The patch this binder covers on its target, an MqsA-family antitoxin from a bacterial type II toxin-antitoxin system, is mixed. Strands supply a row of acidic side chains with aromatic and other nonpolar ones among them, a helix beside them adds both greasy and charged groups, and loops close the edges. The binder is a 74-residue helical minibinder.

Target sequence: MYKKGDNCPVCSKGSLSEQVITEEFEYKRKKIQVPNYHVFSCNNCKEELVSPKTIRETEKILTDFRRRIDGLLTSSEIKDIRKKIGKTQTEMSSKFGVSPKTFARYENGQVTQSKSMDILLRIININPFILEDIYSQTRTNYEVLGKPSVPCCKEPHLQITYKVRKRAYKGFVKEAEFAA

Starting binder: MSRADRVRRLAAELLEESAGPVREKAERYVRLVQNPPHAGEWIRGFQRAIASLPDPKRQRILRLYDEFAEAVRQ

Predicted starting complex, target first:
Amino acid sequence: MYKKGDNCPVCSKGSLSEQVITEEFEYKRKKIQVPNYHVFSCNNCKEELVSPKTIRETEKILTDFRRRIDGLLTSSEIKDIRKKIGKTQTEMSSKFGVSPKTFARYENGQVTQSKSMDILLRIININPFILEDIYSQTRTNYEVLGKPSVPCCKEPHLQITYKVRKRAYKGFVKEAEFAA
Amino acid sequence: MSRADRVRRLAAELLEESAGPVREKAERYVRLVQNPPHAGEWIRGFQRAIASLPDPKRQRILRLYDEFAEAVRQ
């Protein structure tokens, strides 16, 4: 990490001076002004350098800016969903079958979630218990849930099974159960 | 793989992932950070150049940059 007065790493002849500015960024023709952007300038070669700390702090802001433009959940919204269902970042990553640090990276603005992950998170936000229901289902129960009865042919045990299934998920009996 | 080989590979990958204005900044960075004790800093404008890239591409570049900077510091 460079400090005021350090030798320039580019030319090895000048000294670095620090200034704090607001840097402008653009995404999909929308602009954002990001404050607290620390720039180190050399008085000999005039190169301008930015520390990894400033880059990371700015990237957190930019990630949420891009998320808002793309219609995705922000870092704080993802964190709120995770805390709502009572999972740690590592547990959340395990439940979604992603690497152990994935949810920490989402919440720290280091990586943007895919659209599919975003939809999954929104589903969990609507029904916090759906993960437990999915993991507790046997394969047989899951197959029965996916087989709606034929209108002209009703078997009482299959019809009863479908009715129980429809009532086992709060809100599952809505049109959305067949849209997924 | 030696440290020097790893640094060269990561620099090449970073340059391969970069195009247009991003490539110009990446080439300048790789050239400027050839001495390991000076690694880790970004040239101003690089973050701005990648800010508008699609997410998969931008994330690959950010990851390559972080790995390159760490390899140079080792």
């Amino acid at each position: 990490m460079y400090k005021k007065g350090d030798n320039c790493p580019v030319c090895s002849k000048g000294s670095l001076s620090e200034q704090v500015i607001t840097e402008e960024f653009e995404y999909k023709r929308k602009k954002i002004q990001v404050p607290n952007y620390h720039v180190f300038s050399c008085n000999n070669c005039k190169e301008e350098l930015v520390s990894p700390k400033t880059i990371r702090e700015t990237e957190k802001i930019l990630t949420d800016f891009r998320r808002r433009i793309d219609g995705l959940l922000t870092s704080s919204e993802i964190k709120d969903i995770r805390k709502k269902i009572g999972k740690t970042q590592t547990e959340m990553s395990s439940k979604f079958g992603v690497s152990p640090k994935t949810f920490a990276r989402y919440e720290n603005g280091q990586v943007t979630q895919s659209k599919s992950m975003d939809i999954l998170l929104r589903i969990i936000n609507i029904n916090p218990f759906i993960l437990e229901d999915i993991y507790s289902q046997t394969r047989t129960n899951y197959e029965v849930l996916g087989k709606p009865s034929v209108p002209c042919c009703k078997e009482p045990h299959l019809q009863i099974t479908y009715k129980v299934r429809k009532r086992a998920y709060k809100g599952f009996v809505k049109e959305a159960e067949f849209a997924a | 793989m030696s440290r020097a080989d790893r640094v060269r590979r990561l620099a090449a990958e970073l340059l391969e992932e970069s195009a247009g204005p991003v490539r110009e900044k990446a080439e300048r960075y790789v050239r400027l950070v050839q001495n390991p004790p000076h690694a880790g800093e970004w040239i101003r404008g690089f973050q701005r150049a990648i800010a508008s890239l699609p997410d998969p591409k931008r994330q690959r570049i950010l990851r390559l940059y972080d790995e390159f900077a760490e390899a140079v510091r080792q």

In the starting model, binder R28, R44 and R48 formed salt bridges with the strand acids: R28 with target E47, R44 with E23 and E48, R48 with E23. Binder Q47 sat in the middle, touching target F25, I55, T58 and L62 and hydrogen-bonding to Y37, E59 and the backbone of I55. Binder A51 lay on F25, while R58 paired with E59 beside the like-charged R66. The binder's loop, from H38 to W42, ran along target Y2, P9 and the V50–I55 stretch.

All of this is modelling: the poses are computed, the rankings are predictions of interface quality, and no experiment stands behind either. Each trial was built on the best design so far, called the baseline.

### Trial 1: E41V/I43V

This pair of loop swaps ranked about level with the baseline, which stayed as it was. E41 had touched target Y2 and S51, and its side chain hydrogen-bonded to the S51 backbone. V41 gave up that bond but kept Y2 and added L49. Position 43 only grazed the strand at E47 and E48 in either form. A plausible reading is that valine's nonpolar contact made up for the lost hydrogen bond.

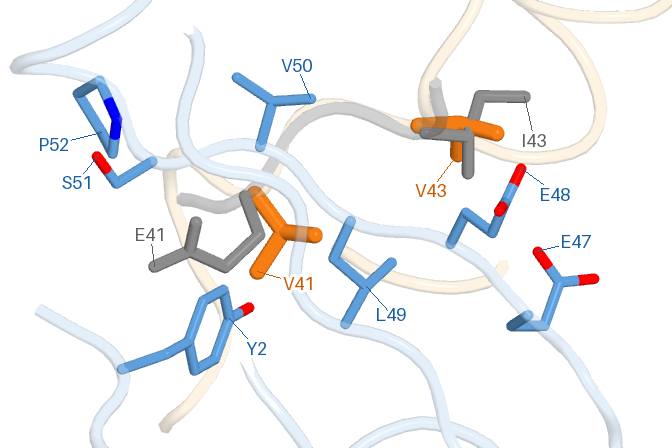
Close-up of E41V/I43V, with the old side chains in gray, the new ones in orange and target residues including Y2, E47, E48 and L49 in blue. In every panel, a dashed line is a polar contact in that particular model; the text counts only contacts that most of the models share.

### Trial 2: E41K/R44E/R58E

The triple swap ranked far worse and was dropped. The model could not place this variant reliably, so there are no new contacts to compare. In the baseline, R44 bridged target E23 and E48, and R58 bridged E59. Glutamate at both positions would set negative charge against negative charge, a likely reason for the fall, though E41K came along too and its share is unknown.

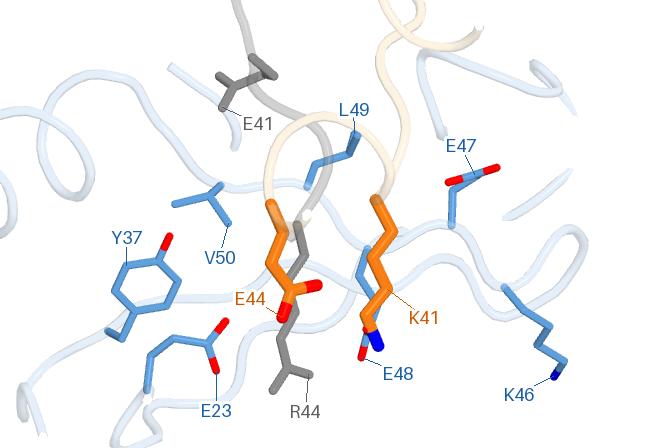
Close-up of E41K/R44E, laid onto the earlier design's pose, near target E23, E47, E48 and V50.

### Trial 3: A51L/D55N

These two helix swaps ranked far worse, so the baseline held. A51 had rested on target F25, with its backbone hydrogen-bonded to R66, and D55 had hydrogen-bonded to T112. No trustworthy pose came back for the variant. Leucine's extra bulk beside F25 may have been hard to fit, but D55N changed a contact as well, and the two cannot be separated.

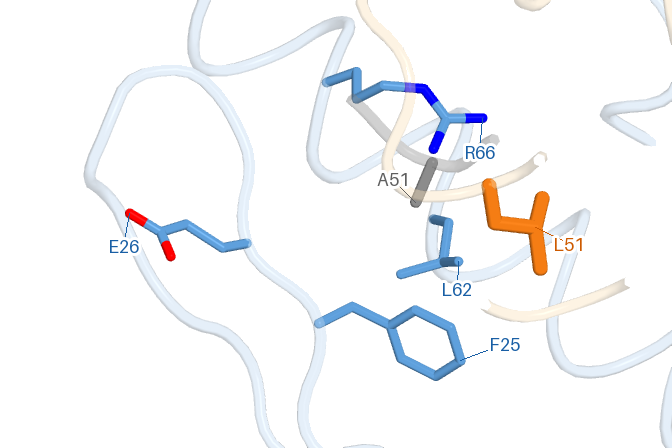
Close-up of A51L near target F25, E26, L62 and R66.

### Trial 4: Q47E/R58K

Far worse again, and not carried forward. Q47 had combined nonpolar contact with F25, I55, T58 and L62 with hydrogen bonds to Y37, E59 and the I55 backbone. The variant's placement was too uncertain to read. Since R58K preserved the positive charge, the new negative charge at 47, close to target E59, is the easier suspect, but this trial does not isolate it.

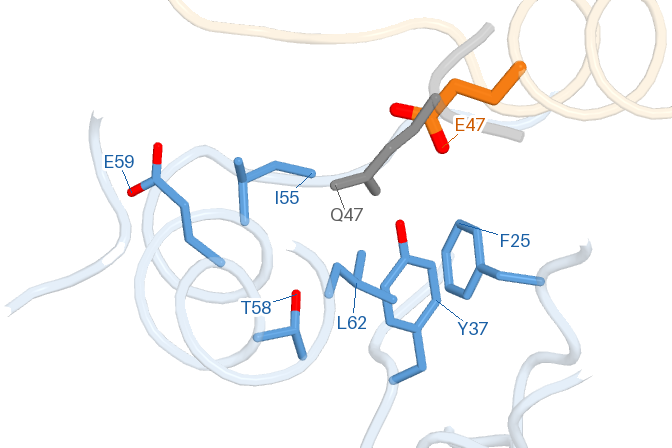
Close-up of Q47E near target F25, Y37, I55 and E59.

### Trial 5: L32I/P37R/E41V

This trio ranked better and became the new baseline. On helix 2, I32 kept target V10 and exchanged E47 for P9. R37, in the loop, had no steady partner on the target, just like the proline before it. V41 kept Y2 while losing S51 and the hydrogen bond to its backbone. These are small changes that do not account for the gain, and none of the three swaps can claim it alone.

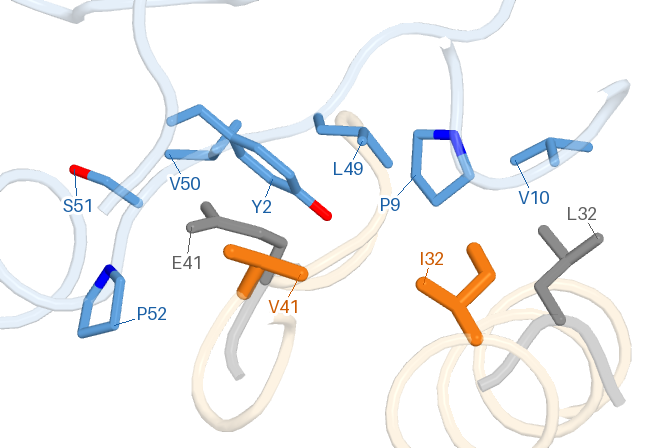
Close-up of L32I/E41V near target Y2, P9, V10 and S51.

### Trial 6: R44E/R48H/S52V

The combination ranked far worse, and the baseline stayed. R44 still bridged target E23 and E48; R48 bridged E23, touched F25 and hydrogen-bonded to the E24 backbone; S52 only brushed E26 and Y27. The variant could not be docked with confidence. Losing positive charge in front of so many acids probably hurt, most obviously where R44E turned the charge negative.

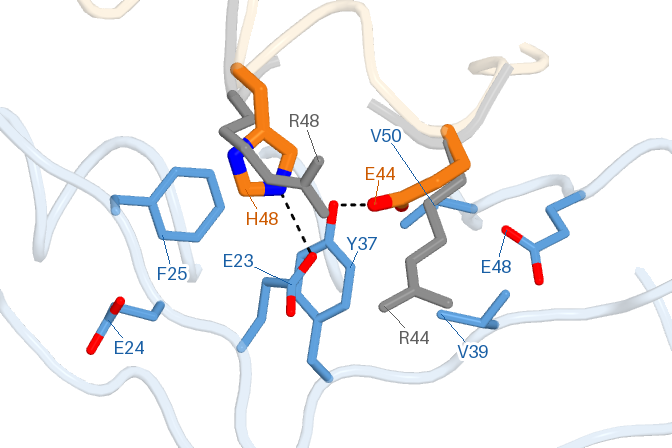
Close-up of R44E/R48H near target E23, E24, F25 and E48.

### Trial 7: A39P/S52I/R58I

Here the result was worse, though not drastically, and the swaps were not kept. I58 still lay on target R66 but lost the salt bridge with E59, which an uncharged side chain cannot make. I52 lost its light touch on E26 and Y27, position 39 had no steady contact either way, and A51 came off F25. New polar contacts appeared elsewhere, including binder D55 with target R66, yet they did not rescue the ranking.

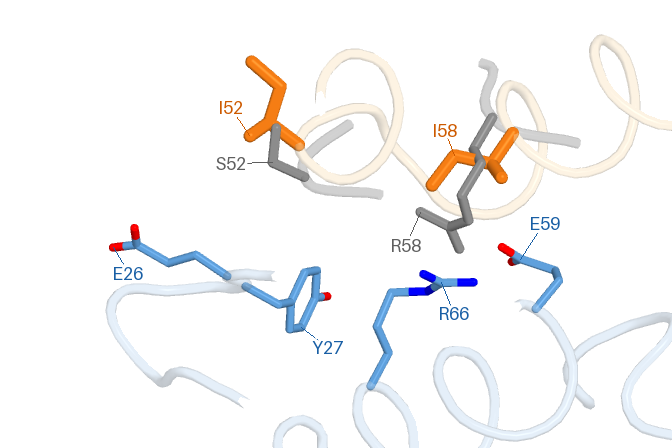
Close-up of S52I/R58I near target E26, Y27, E59 and R66.

### Trial 8: L10R/I43V/Y65M

Better than the baseline, this set replaced it. R10, on helix 1, touched nothing on the target, as L10 had not. V43 grazed E47, E48 and L49 just as isoleucine had, and M65 lost a faint touch on P52. Some contacts even disappeared elsewhere: R44 with V50, A51 with F25, and the D55 hydrogen bond to T112. The contacts therefore do not explain the improvement.

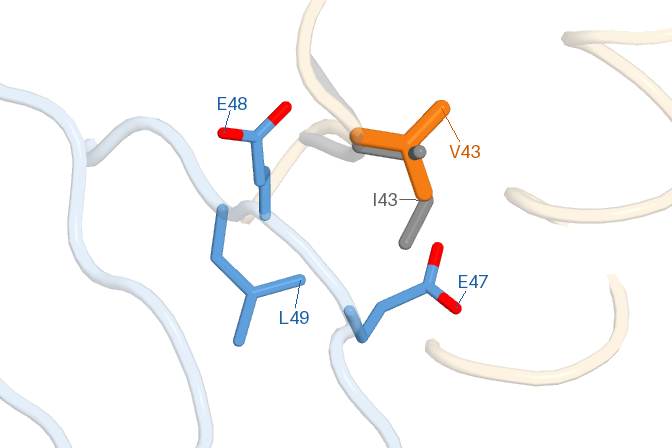
Close-up of I43V near target E47, E48 and L49.

### Trial 9: G45L/R48W/R58Y

The trio ranked far worse and was discarded. G45 had barely met target E23, R48 had bridged E23 and lain on F25, and R58 had rested against R66 despite the like charge. No reliable pose emerged for the variant. Tryptophan could still have met F25, but it cannot pair with E23, and that lost charge may be part of the answer.

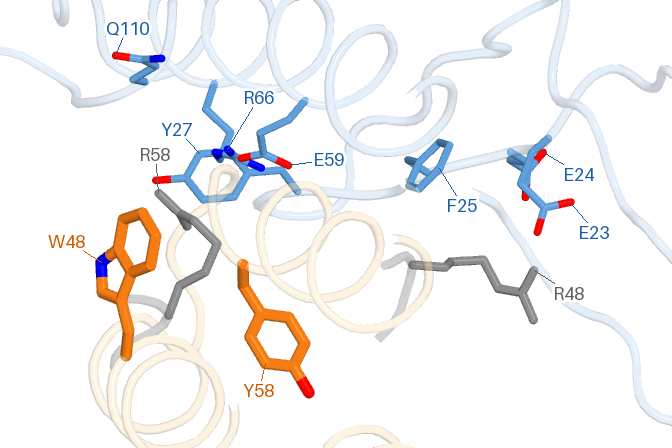
Close-up of R48W/R58Y, laid onto the earlier design's pose, near target E23, F25, E59 and R66.

### Trial 10: G40I/V41M/W42K

These three neighboring loop swaps ranked worse, leaving the baseline in place. On paper the loop gained: I40 settled on target P52, and M41 kept Y2 and L49 while adding F40, V50 and S51. K42 retained both the backbone pairing with V50 and the contact with I55. More contact did not mean a better predicted interface here, and the contacts do not say why.

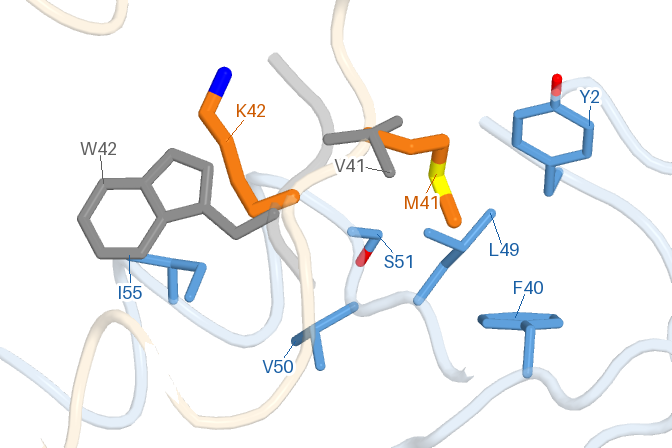
Close-up of V41M/W42K near target Y2, L49, V50 and I55.

### Trial 11: K25Q/Y29L

This helix 2 pair ranked better and was carried forward as the baseline. Neither position met the target before or after. Elsewhere, H38 now lay on target Y2 instead of hydrogen-bonding to it, A51 regained F25, and Q47 lost L62. With both swaps away from the interface, any benefit may have come through the binder itself, but the contacts cannot confirm that.

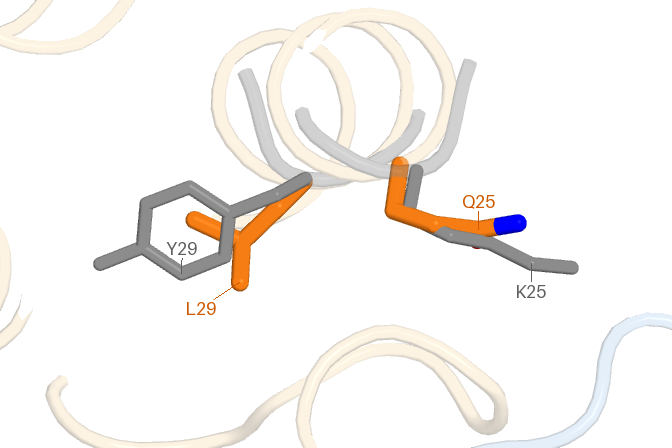
Close-up of K25Q/Y29L, with no target residue close enough to be drawn.

### Trial 12: V41I/Q47I/A51Y

Far worse, so the baseline was retained. I47 kept only target I55, losing F25, T58 and the hydrogen bonds to Y37 and the I55 backbone. Y51 held F25 and its own backbone's bond to R66, and added L62. I41 moved from Y2 and L49 to P9. Isoleucine's inability to hydrogen-bond through its side chain is a reasonable suspect, though three swaps were in play.

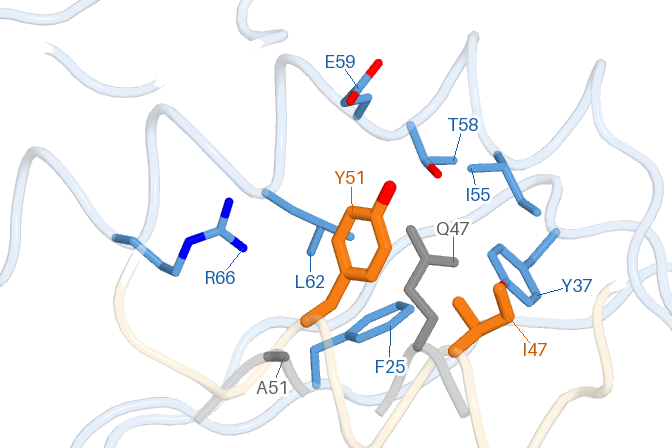
Close-up of Q47I/A51Y near target F25, Y37, I55 and R66.

### Trial 13: R37M/Q47M/D55E

This set also ranked far worse and went no further. M47 was left with target I55 alone, without the hydrogen bonds to Y37 and the I55 backbone. M37 lost the salt bridge that R37 had by now formed with D6, while E55 sat more firmly on T112. H38 and V41 both left Y2 for P9. Methionine and a lost charge both removed polar pairing, which may explain the drop.

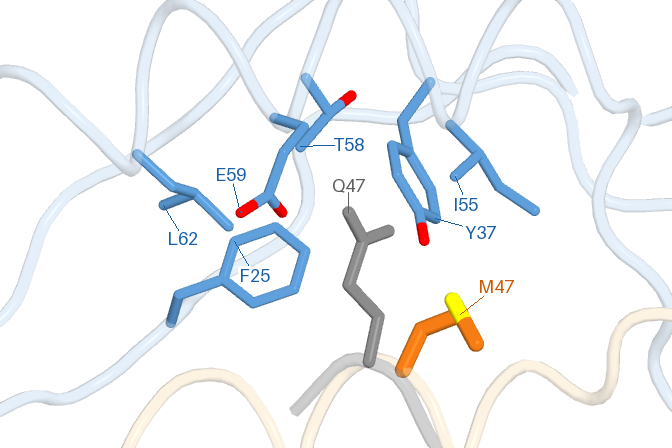
Close-up of Q47M near target F25, Y37, I55 and T58.

### Trial 14: V43I/L53Y/R58D

Another far worse ranking, and the baseline did not move. I43 grazed the same strand residues as V43. Y53 lost a light touch on target Y27, and D58 lost R66 altogether, even though their charges were opposite. Aspartate is much shorter than arginine and may simply not have reached. I32 also lost E47, and H38 lost Y2, so the blame cannot be pinned on one swap.

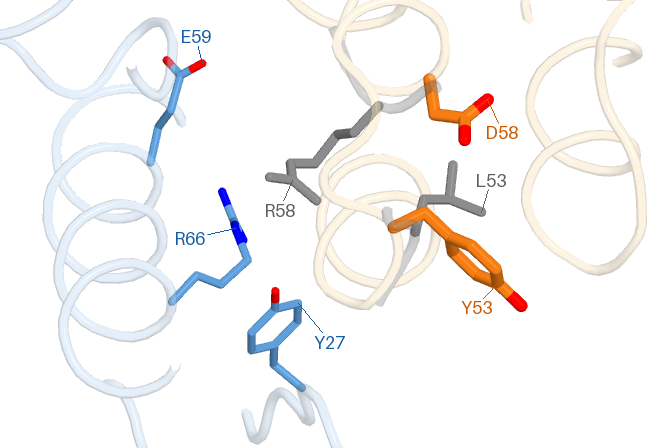
Close-up of L53Y/R58D near target Y27, E59 and R66.

### Trial 15: R37H/H38F/D55L

The three swaps together ranked about the same, so the baseline stood. F38 kept both target Y2 and P9, as one aromatic ring replacing another might. H37 gave up the D6 salt bridge for a faint touch on M1 and Y2, and L55 lay more fully on T112. Gains and losses may have cancelled.

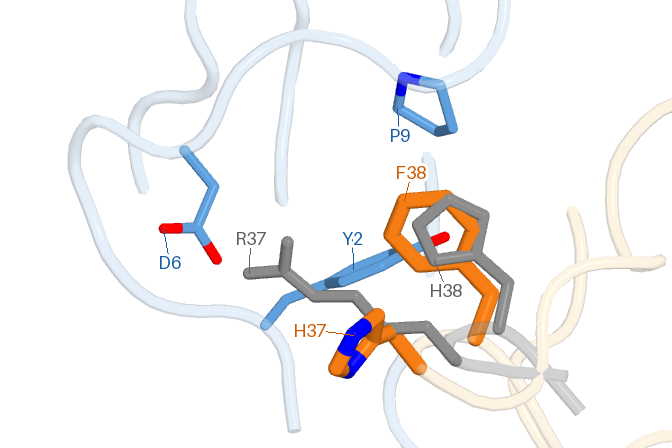
Close-up of R37H/H38F near target Y2, D6 and P9.

### Trial 16: A11G/E13R

No real difference in ranking, and no change of baseline. Both positions were on helix 1, out of touch with the target before and after. Even reversing the charge at 13 altered no listed contact, which fits a site too remote to matter to the interface.

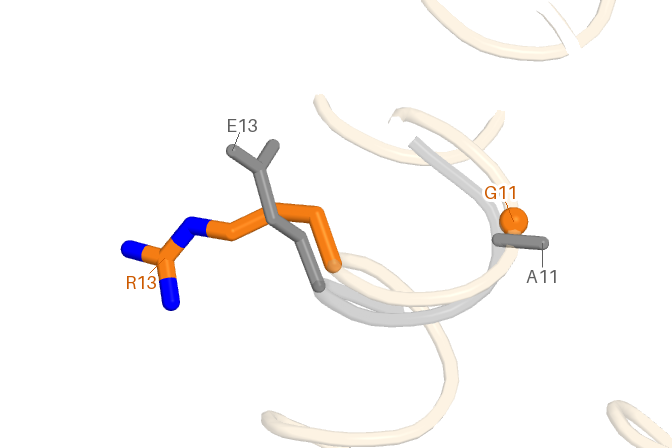
Close-up of A11G/E13R, with no target residue close enough to be drawn.

### Trial 17: W42R/V43N/S52A

This variant ranked level with the baseline and did not replace it. R42 kept the backbone pairing with target V50 and the contact with I55. N43 gained a hydrogen bond to E47, and A52 brushed E26 and Y27 as serine had. Against that, H38 and V41 came off Y2, and Q47 exchanged F25 for V50. The new polar contact may have been offset by those losses.

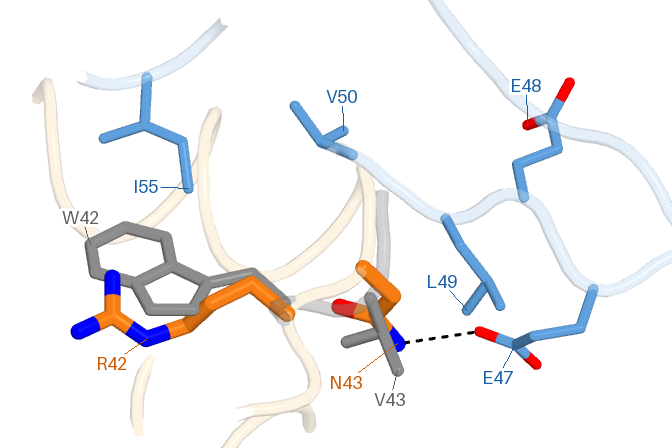
Close-up of W42R/V43N near target E47, E48, V50 and I55.

### The best design

The baseline set in trial 11 was the overall best, and it ranked far better than the start. It carries L10R, K25Q, Y29L, L32I, P37R, E41V, I43V and Y65M.

Final binder: MSRADRVRRRAAELLEESAGPVREQAERLVRIVQNPRHAGVWVRGFQRAIASLPDPKRQRILRLMDEFAEAVRQ

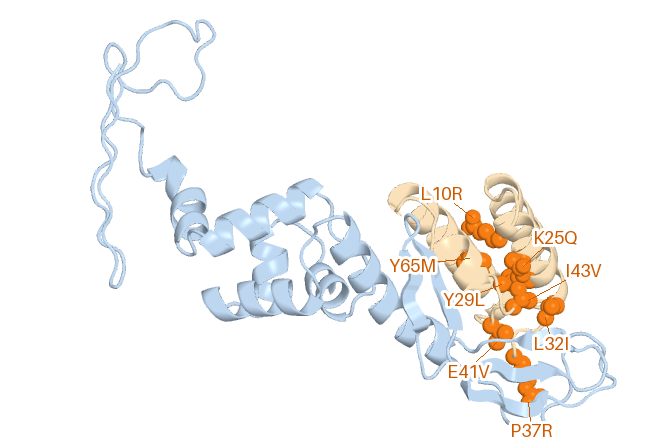
The whole final complex, with the target in pale blue, the binder in pale orange and the side chains that differ from the start as orange spheres.

### What this target wants from a binder

The predictions favor positive charge facing the acidic strands. R28 with target E47, R44 with E23 and E48, and R48 with E23 all persist in the final model. Glutamate at 44, and histidine or tryptophan at 48, appeared only in sets that ranked far worse. Avoid acids here above all.

At 47 they favor glutamine, a neutral side chain that can hydrogen-bond to Y37 and the I55 backbone while lying against F25, I55 and T58. Glutamate, isoleucine and methionine all featured in large losses, always in company. Next to it, small A51 is the safe choice, since both larger replacements came in failing sets. R58 is also best kept: every set that changed it lost ground, although its nearness to R66 means charge alone does not explain why.

The loop is more forgiving. Position 41 suits a modest nonpolar residue such as valine against Y2 and L49, and greater size did not help. An aromatic ring at 38 suits Y2 and P9. Position 42 tolerated arginine in one set, while lysine sat in a worse one. At 37, arginine can pair with D6, but histidine in a neutral set suggests that the bridge is not essential.

Finally, some improvements came in sets with swaps that never touched the target. Positions away from the interface are worth varying, but their contacts will not predict which changes help.